Interviewer: The target is an aldolase from Alphaproteobacteria, with this sequence: MNGSYADTMREREKSHEAKYKLEEELRFKAEARRNKLLGIWAAERMGMTGAETAAYAKEVVIVDLNESGVGDVVGKVFRDFEKRGVKLTANDIRVELDRLYPIAFKQISTEYPEALDKDHERVGD

The starting nanobody is: EVQLVESGGGLVQPGGSLRLSCAASRLTFSDDDMYWVRQAPGKGLEWVSEIDPEGSTTKYPDSVKGRFTISRDNAKNTLYLQMNSLRPEDTAVYYCVALPPFGEDPSPKDDLLYRGQGTLVTVSS

Predicted complex (target, then binder):
């Protein structure tokens, strides 16, 4: 009798810990993907193609690796737009950044079904 | 799928040294740009080193230049950070980060930013 309740509480604690870890991992990957997509969008606005676009998108992805400095992704793109004469504002860039997050999150969630399967298997009794 | 496992953290006195390792358990390590980043308690991420796939170009912020040395051993799929002259300000969780090359398609699903779980470095007298 009492073992059933204790097992249920342990499973809830384990599920909560697993869900938190999964959410952190997905957020990290989704933010990186969002920044890649923003970099591609920004490169196109600056007239870049091919290898230039790929290189610029990489620059944007790694900006979040330095949040204690000038690691503001919007700020980087805005400074680059100013140098290239693109007349979009920092707010325009922020609007695009925000639009891209749910898109990036959906892409990452689709690409990592093992994490979703783990949640399903843990809960799917 | 890329797994990165950091190790070598610990408690060390100011002026001491530590060597961090990052083992990649899968695949195309030799194609990746590699980074060390750190997160001090209550702070954002701070980039502390970068190395290209061939190990020929390394970069550091002023805060660690001359004290930290990034290196890689592509035969062993391992990234290293040699940290000398450690200071209390270097106290942080250190993460190994991989950025695979972007494909010819600007939006390939396989181009992902990966990080490990981190290793704690505490510099305290």
């Amino acid at each position: 009798m009492n073992g059933s309740y204790a097992d249920t509480m342990r499973e809830r604690e384990k599920s909560h810990e697993a869900k938190y870890k999964l959410e952190e991992e997905l957020r990290f990957k989704a933010e990186a993907r969002r920044n890649k997509l923003l970099g591609i969008w920004a490169a196109e606005r600056m007239g870049m193609t091919g290898a230039e676009t790929a290189a610029y998108a990489k620059e944007v992805v790694i900006v979040d690796l330095n949040e204690s400095g000038v690691g503001d992704v919007v700020g980087k793109v805005f400074r680059d737009f100013e140098k290239r004469g693109v007349k979009l504002t920092a707010n325009d860039i922020r609007v695009e950044l925000d639009r891209l997050y749910p898109i990036a999150f959906k892409q990452i969630s689709t690409e990592y079904p093992e994490a979703l399967d783990k949640d399903h298997e843990r809960v799917g009794d | 799928e890329v797994q990165l496992v950091e190790s070598g953290g610990g408690l060390v006195q100011p002026g001491g040294s530590l060597r961090l390792s990052c083992a990649a358990s899968r695949l195309t390590f030799s194609d990746d740009d590699m980074y060390w980043v750190r997160q001090a308690p209550g702070k954002g991420l701070e980039w502390v080193s970068e190395i290209d796939p061939e190990g020929s170009t390394t970069k550091y912020p002023d805060s660690v230049k001359g004290r930290f040395t990034i290196s890689r051993d592509n035969a062993k799929n391992t990234l290293y950070l040699q940290m000398n002259s450690l200071r209390p300000e270097d106290t942080a969780v250190y993460y190994c980060v991989a950025l695979p090359p972007f494909g010819e398609d600007p939006s390939p699903k396989d181009d992902l930013l990966y990080r490990g779980q981190g290793t704690l470095v505490t510099v305290s007298s």

Designer: All the structures and binding outcomes we discuss are computed predictions, not measurements.

Interviewer: What happens when the binder takes D33E and P108A?

Designer: It scores about level with the start. Glutamate keeps the aspartate's salt bridge to target K58, so either acid seems to reach, and alanine only grazes target R33, as proline does. The start remains the parent sequence.

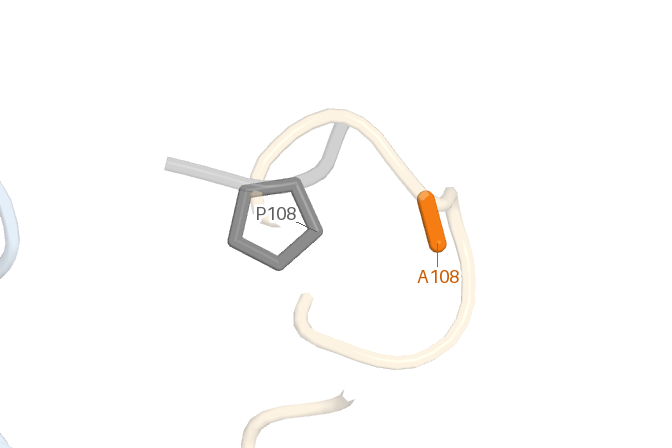
P108A is shown with the old binder laid onto the new pose, the old side chain gray and the new orange; target residues, blue in other close-ups, are too distant to appear. The close-ups each come from a single predicted structure, whose polar contacts are dashed; the discussion ignores those that don't recur across predictions.

Interviewer: And D33Y with Y114D?

Designer: Predicted binding is essentially unchanged. Tyrosine rests against target K58 in place of the salt bridge, while binder position 114 trades faint contacts for a salt bridge to target K29. Binder W47 and S107 also gain contacts. Gains and losses may cancel, and neither substitution is kept.

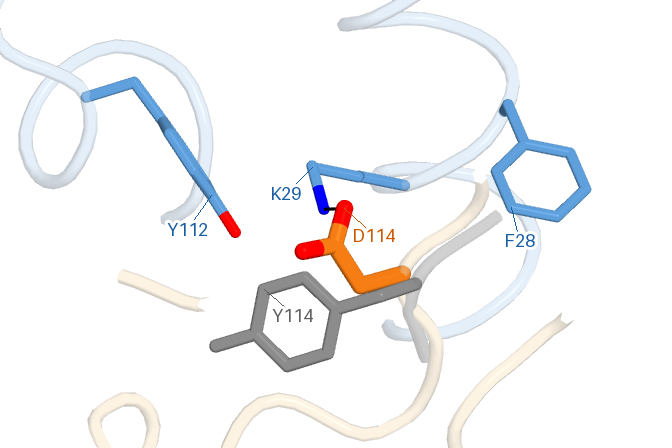
Y114D is shown with target F28, K29 and Y112.

Interviewer: How do L99Y, L112I and L113G fare?

Designer: They score below the parent sequence and are dropped. In the parent, L99 lies against target K58, L112 against target Y112, and L113 against target F28, A32 and V61. The variant cannot be placed reliably, so lost hydrophobic packing is only a plausible explanation.

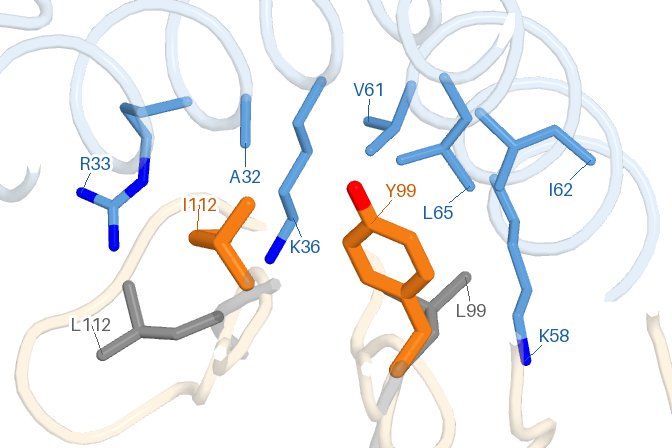
L99Y and L112I appear with target residues including R33, K58 and V61.

Interviewer: What about L99R and F102S?

Designer: The modelled interaction gets far weaker, so the parent stays. Binder F102 spans target K36, A54, A57, K58 and V61, a surface serine is too small to cover. Arginine at 99 could also put positive charge beside target K58. Both are inferences, since the variant has no dependable pose.

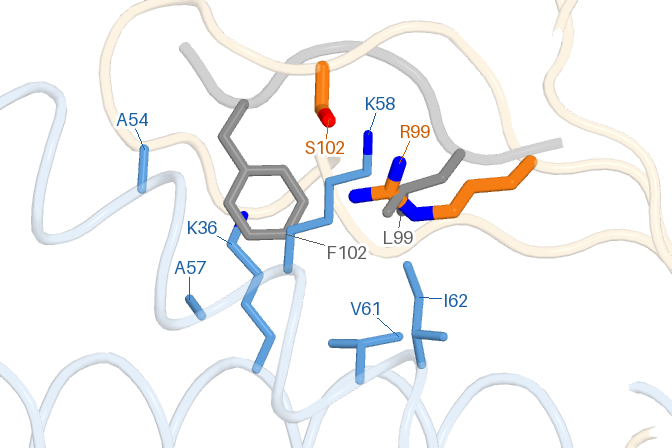
F102S and L99R are drawn with target K36, A54, A57, K58, V61 and I62.

Interviewer: What comes of S107D and K109A?

Designer: Predicted binding hardly moves. Binder D107 makes a backbone hydrogen bond with target K36, and A109 brushes target R33 and E111. However, binder D111 loses its salt bridge to target K36, and L112 its packing against target Y112. The parent is unchanged.

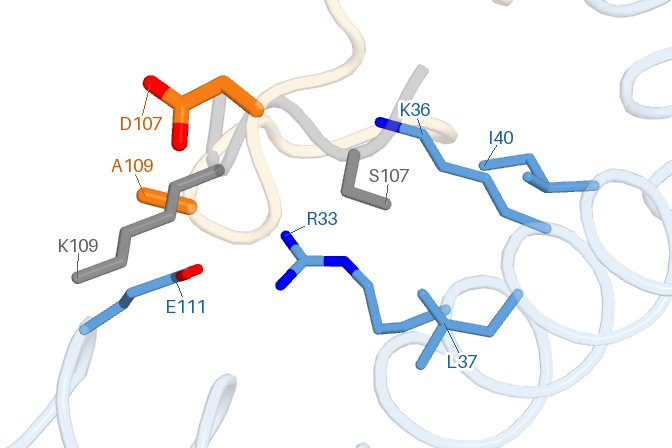
K109A and S107D are shown with target R33, K36, L37, I40 and E111.

Interviewer: How does the round with F102I and P106L go?

Designer: The pair is predicted to bind better and enters the parent sequence. Isoleucine covers less than phenylalanine but holds on to target A57 and K58. Where proline only skims target K36, leucine reaches target L37 and I40. That added hydrophobic contact may help, though this round cannot separate the substitutions.

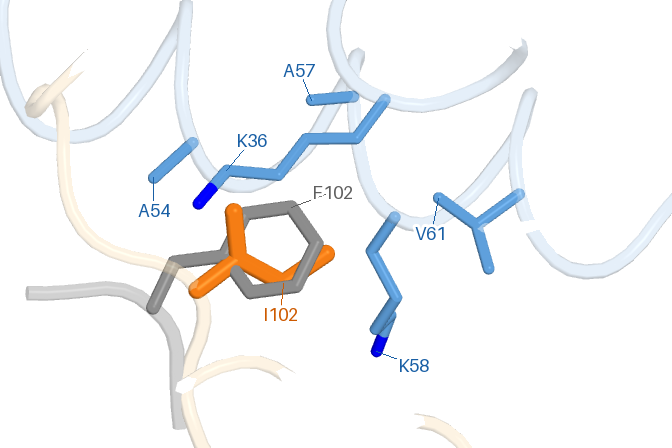
F102I appears with target K36, A54, A57, K58 and V61.

Interviewer: What do G103T, L106G and L112E do?

Designer: They score about the same as the new parent and are not kept. Binder position 112 goes from light contact to salt bridges with target K29 and R33 and a hydrogen bond with target Y112. Repulsion from nearby target E111 may offset this, as may glycine's loss of packing against target L37 and I40. Threonine merely grazes target A54.

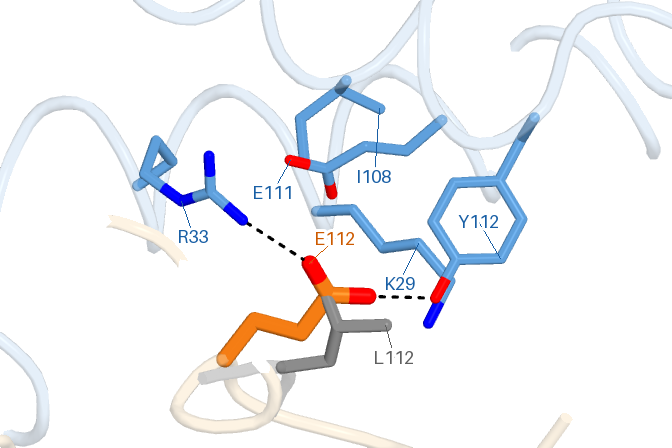
L112E is drawn with target K29, R33, I108, E111 and Y112.

Interviewer: And L99D with K109L?

Designer: This variant is predicted to bind far more weakly and is discarded. Binder L99 packs against target K58 in the parent, while K109 hardly meets the target. An acid near lysine might look attractive, but the useful contact may be with the lysine's hydrocarbon stem. No reliable pose is available to check that.

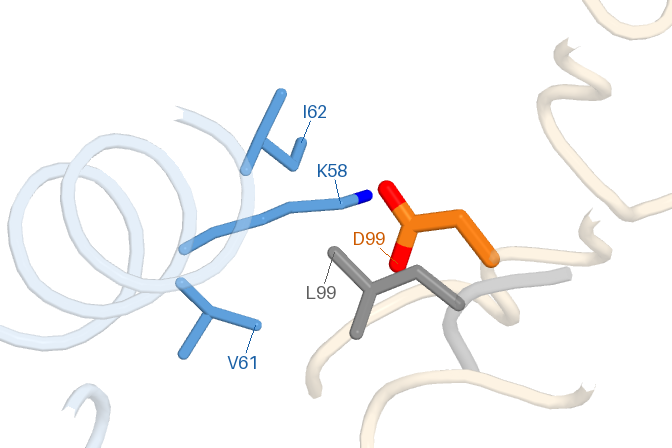
L99D is shown with target K58, V61 and I62.

Interviewer: What follows from Y35H and I102L?

Designer: The modelled interaction gets weaker, and the parent stands. Histidine retains the tyrosine's contact with target I62 but loses L65. Leucine leans on target A54 instead of A57 and K58. Either loss could matter, even though binder L99 gains contact with target I62.

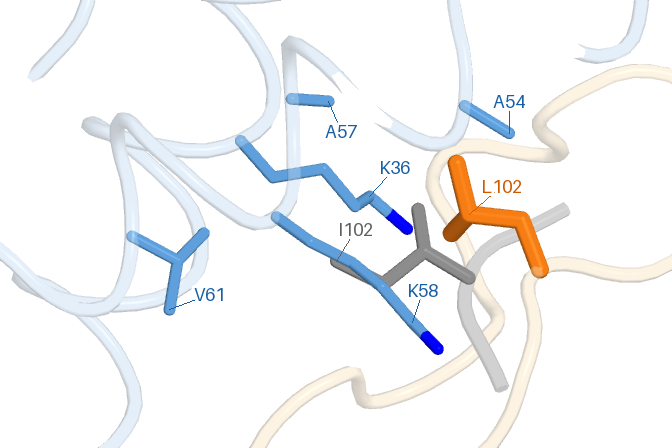
I102L appears with target K36, A54, A57, K58 and V61.

Interviewer: How about I102R and K109T?

Designer: They are predicted to bind worse and are left out. Arginine gives up the packing against target A57 and K58, although threonine gains a backbone hydrogen bond with target R33 and rests against target E111. The pose shifts, breaking the backbone hydrogen bonds from binder L45 and W47 to target E67 and L65. Those framework bonds may be important anchors.

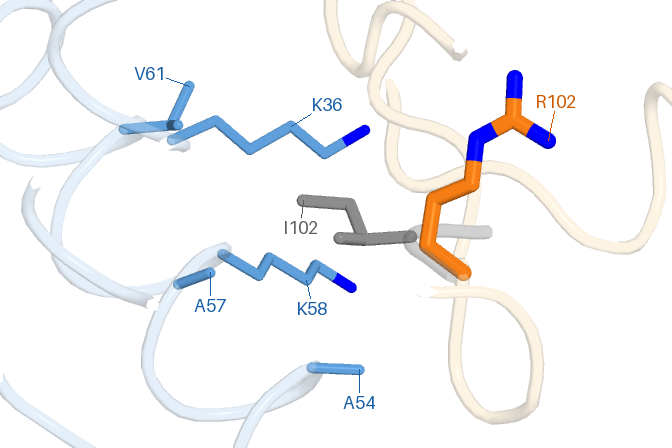
I102R is drawn with target K36, A54, A57, K58 and V61.

Interviewer: What is the result for G103S and P108S?

Designer: The variant scores above the parent sequence and replaces it. The serines' own contacts do not explain this: S103 just brushes target A54, and S108 touches target R33 less than proline does. Elsewhere, binder L99 gains packing against target V61, and L113 a backbone hydrogen bond with target K29. Replacing glycine and proline may let this loop, CDR3, settle differently.

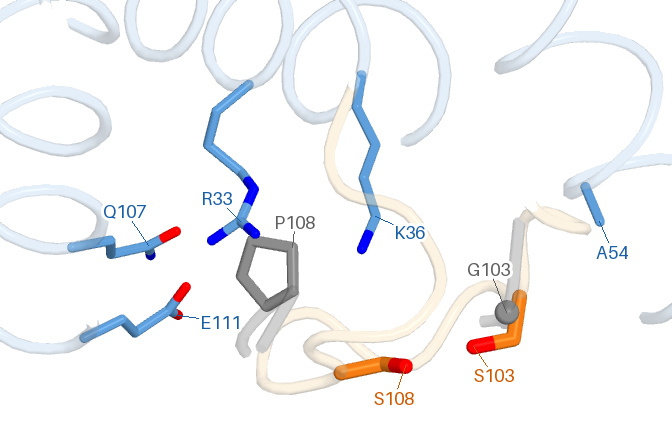
P108S and G103S are shown with target R33, K36, A54, Q107 and E111.

Interviewer: And T28N together with I102F?

Designer: That pair scores below the parent, so neither is retained. Binder position 28, in CDR1, has no stable target contact either way, which points toward 102. Phenylalanine reaches target V61 but leaves A54, while binder L99 loses target V61 and binder D111 loses its salt bridge to target R33. The larger ring may disturb neighbouring contacts.

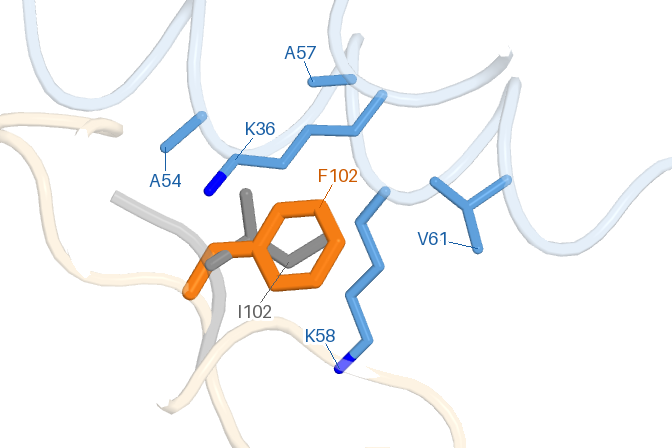
I102F appears with target K36, A54, A57, K58 and V61.

Interviewer: What happens with S103I, L106Y and S107R?

Designer: The design is predicted to bind more weakly, and the parent stays. Tyrosine keeps the leucine's contact with target I40 and adds a backbone hydrogen bond with target K36, while the isoleucine and arginine scarcely engage. Binder L45 loses packing against target E67, but the contacts offer no clear explanation.

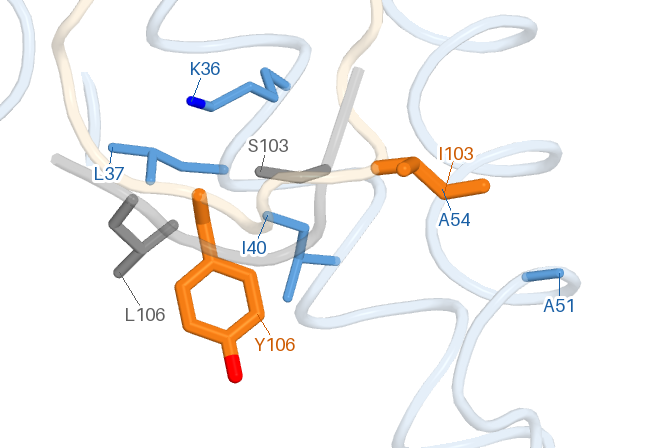
L106Y and S103I are drawn with target K36, L37, I40, A51 and A54.

Interviewer: How do L113G and Y114D compare with the parent?

Designer: They score far below it and are rejected. Glycine gives up the leucine's packing against target F28, A32 and V61, along with its backbone hydrogen bond to target K29. Binder D114 forms a salt bridge to that lysine, as in the earlier neutral pair. Glycine is therefore the likelier cause, perhaps because it leaves a gap and loosens the backbone.

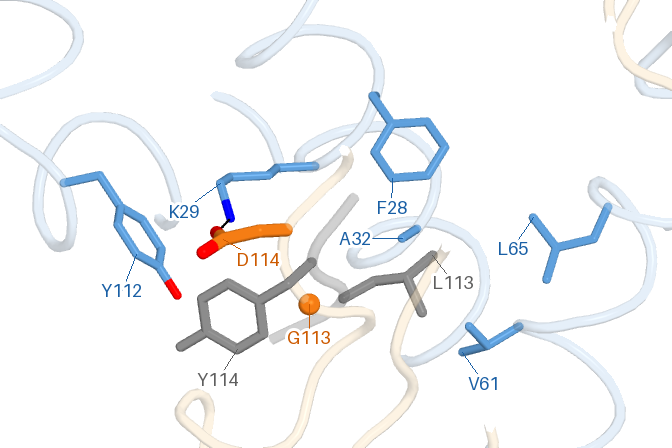
L113G and Y114D are shown with target F28, K29, A32, V61, L65 and Y112.

Interviewer: What about T28N, L106P and L113A?

Designer: This combination is predicted to bind more tightly and becomes the parent sequence. Alanine lets go of target A32 and V61 but, unlike glycine, preserves the packing against target F28 and the backbone bond to K29. Proline still meets target I40, and binder N28 has no lasting contact. Binder V97 now reaches target F28, E104 reaches target T53, and W47 gains a backbone hydrogen bond with target N66. A smaller residue at 113 may allow closer seating, but its effect is not isolated.

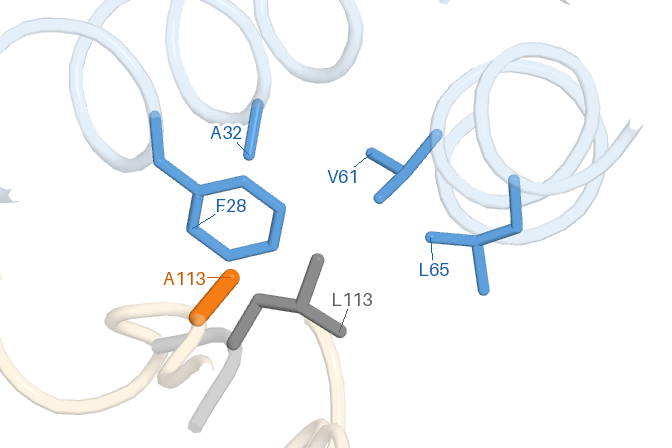
L113A appears with target F28, A32, V61 and L65.

Interviewer: And E104Q, S108Q and A113V?

Designer: The modelled interaction gets much weaker, so all three are dropped. Binder Q104 keeps the hydrogen bond to the backbone of target G50 but loses T53, and position 108 stays peripheral. Valine adds contact with target A32, while binder L99 loses target V61. Leucine is tolerated at 113, so valine's branching near the backbone is a likelier problem than its size. Losing the charge at 104 could also contribute.

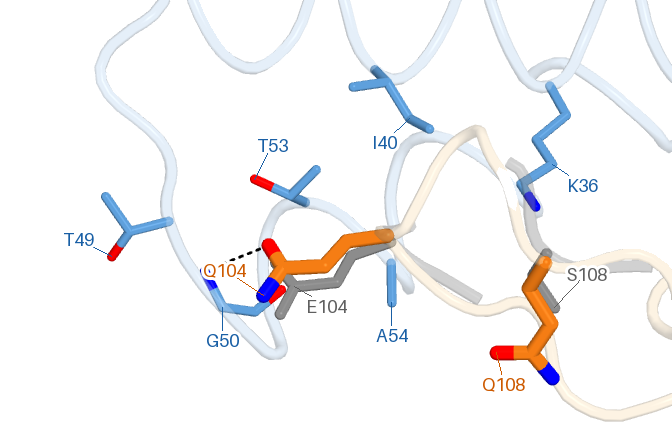
E104Q and S108Q are drawn with target K36, I40, T49, G50, T53 and A54.

Interviewer: Which design ranks highest overall?

Designer: The one carrying T28N, F102I, G103S, P108S and L113A, with position 106 back to proline. It is predicted to bind far better than the start, with a confidently modelled interface. Its sequence is: EVQLVESGGGLVQPGGSLRLSCAASRLNFSDDDMYWVRQAPGKGLEWVSEIDPEGSTTKYPDSVKGRFTISRDNAKNTLYLQMNSLRPEDTAVYYCVALPPISEDPSSKDDLAYRGQGTLVTVSS

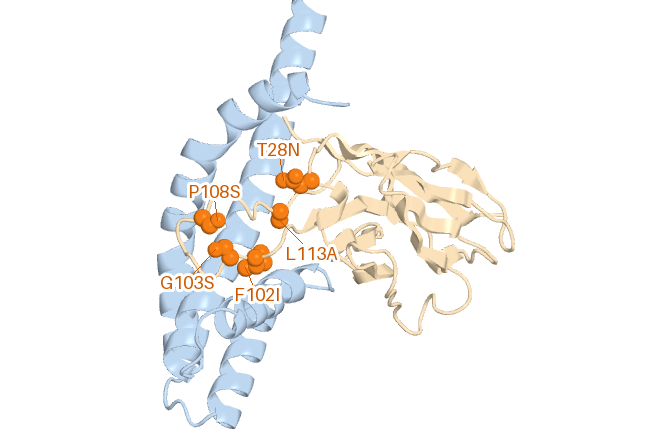
The whole complex is shown with the target pale blue, the binder pale orange and side chains that differ from the start as orange spheres.

Interviewer: What does this target want from a binder?

Designer: The predictions favor hydrophobic contact with its helices, supported by backbone hydrogen bonds from binder L45 and W47 to target L65 through E67. Binder Y35 and V97 cover target L65, while V97, A113 and R115 meet target F28.

In CDR3, they favor leucine at 99 against target V61, isoleucine at 102 against target K36, A57 and K58, and alanine at 113. Proline or leucine at 106 can meet target I40. Serines at 103 and 108 are favored as a pair, possibly through loop shape.

Acids suit the basic surface: binder D33 pairs with target K58, and binder D111 with target R33 and K36. Binder E104 adds contact with target G50 and T53. Still, variants with extra salt bridges from 112 or 114 show no predicted gain.

The predictions disfavor variants with charged residues or tyrosine at 99, replacements for isoleucine at 102, or glycine or valine at 113. Because every substitution comes with others, these preferences remain inferences.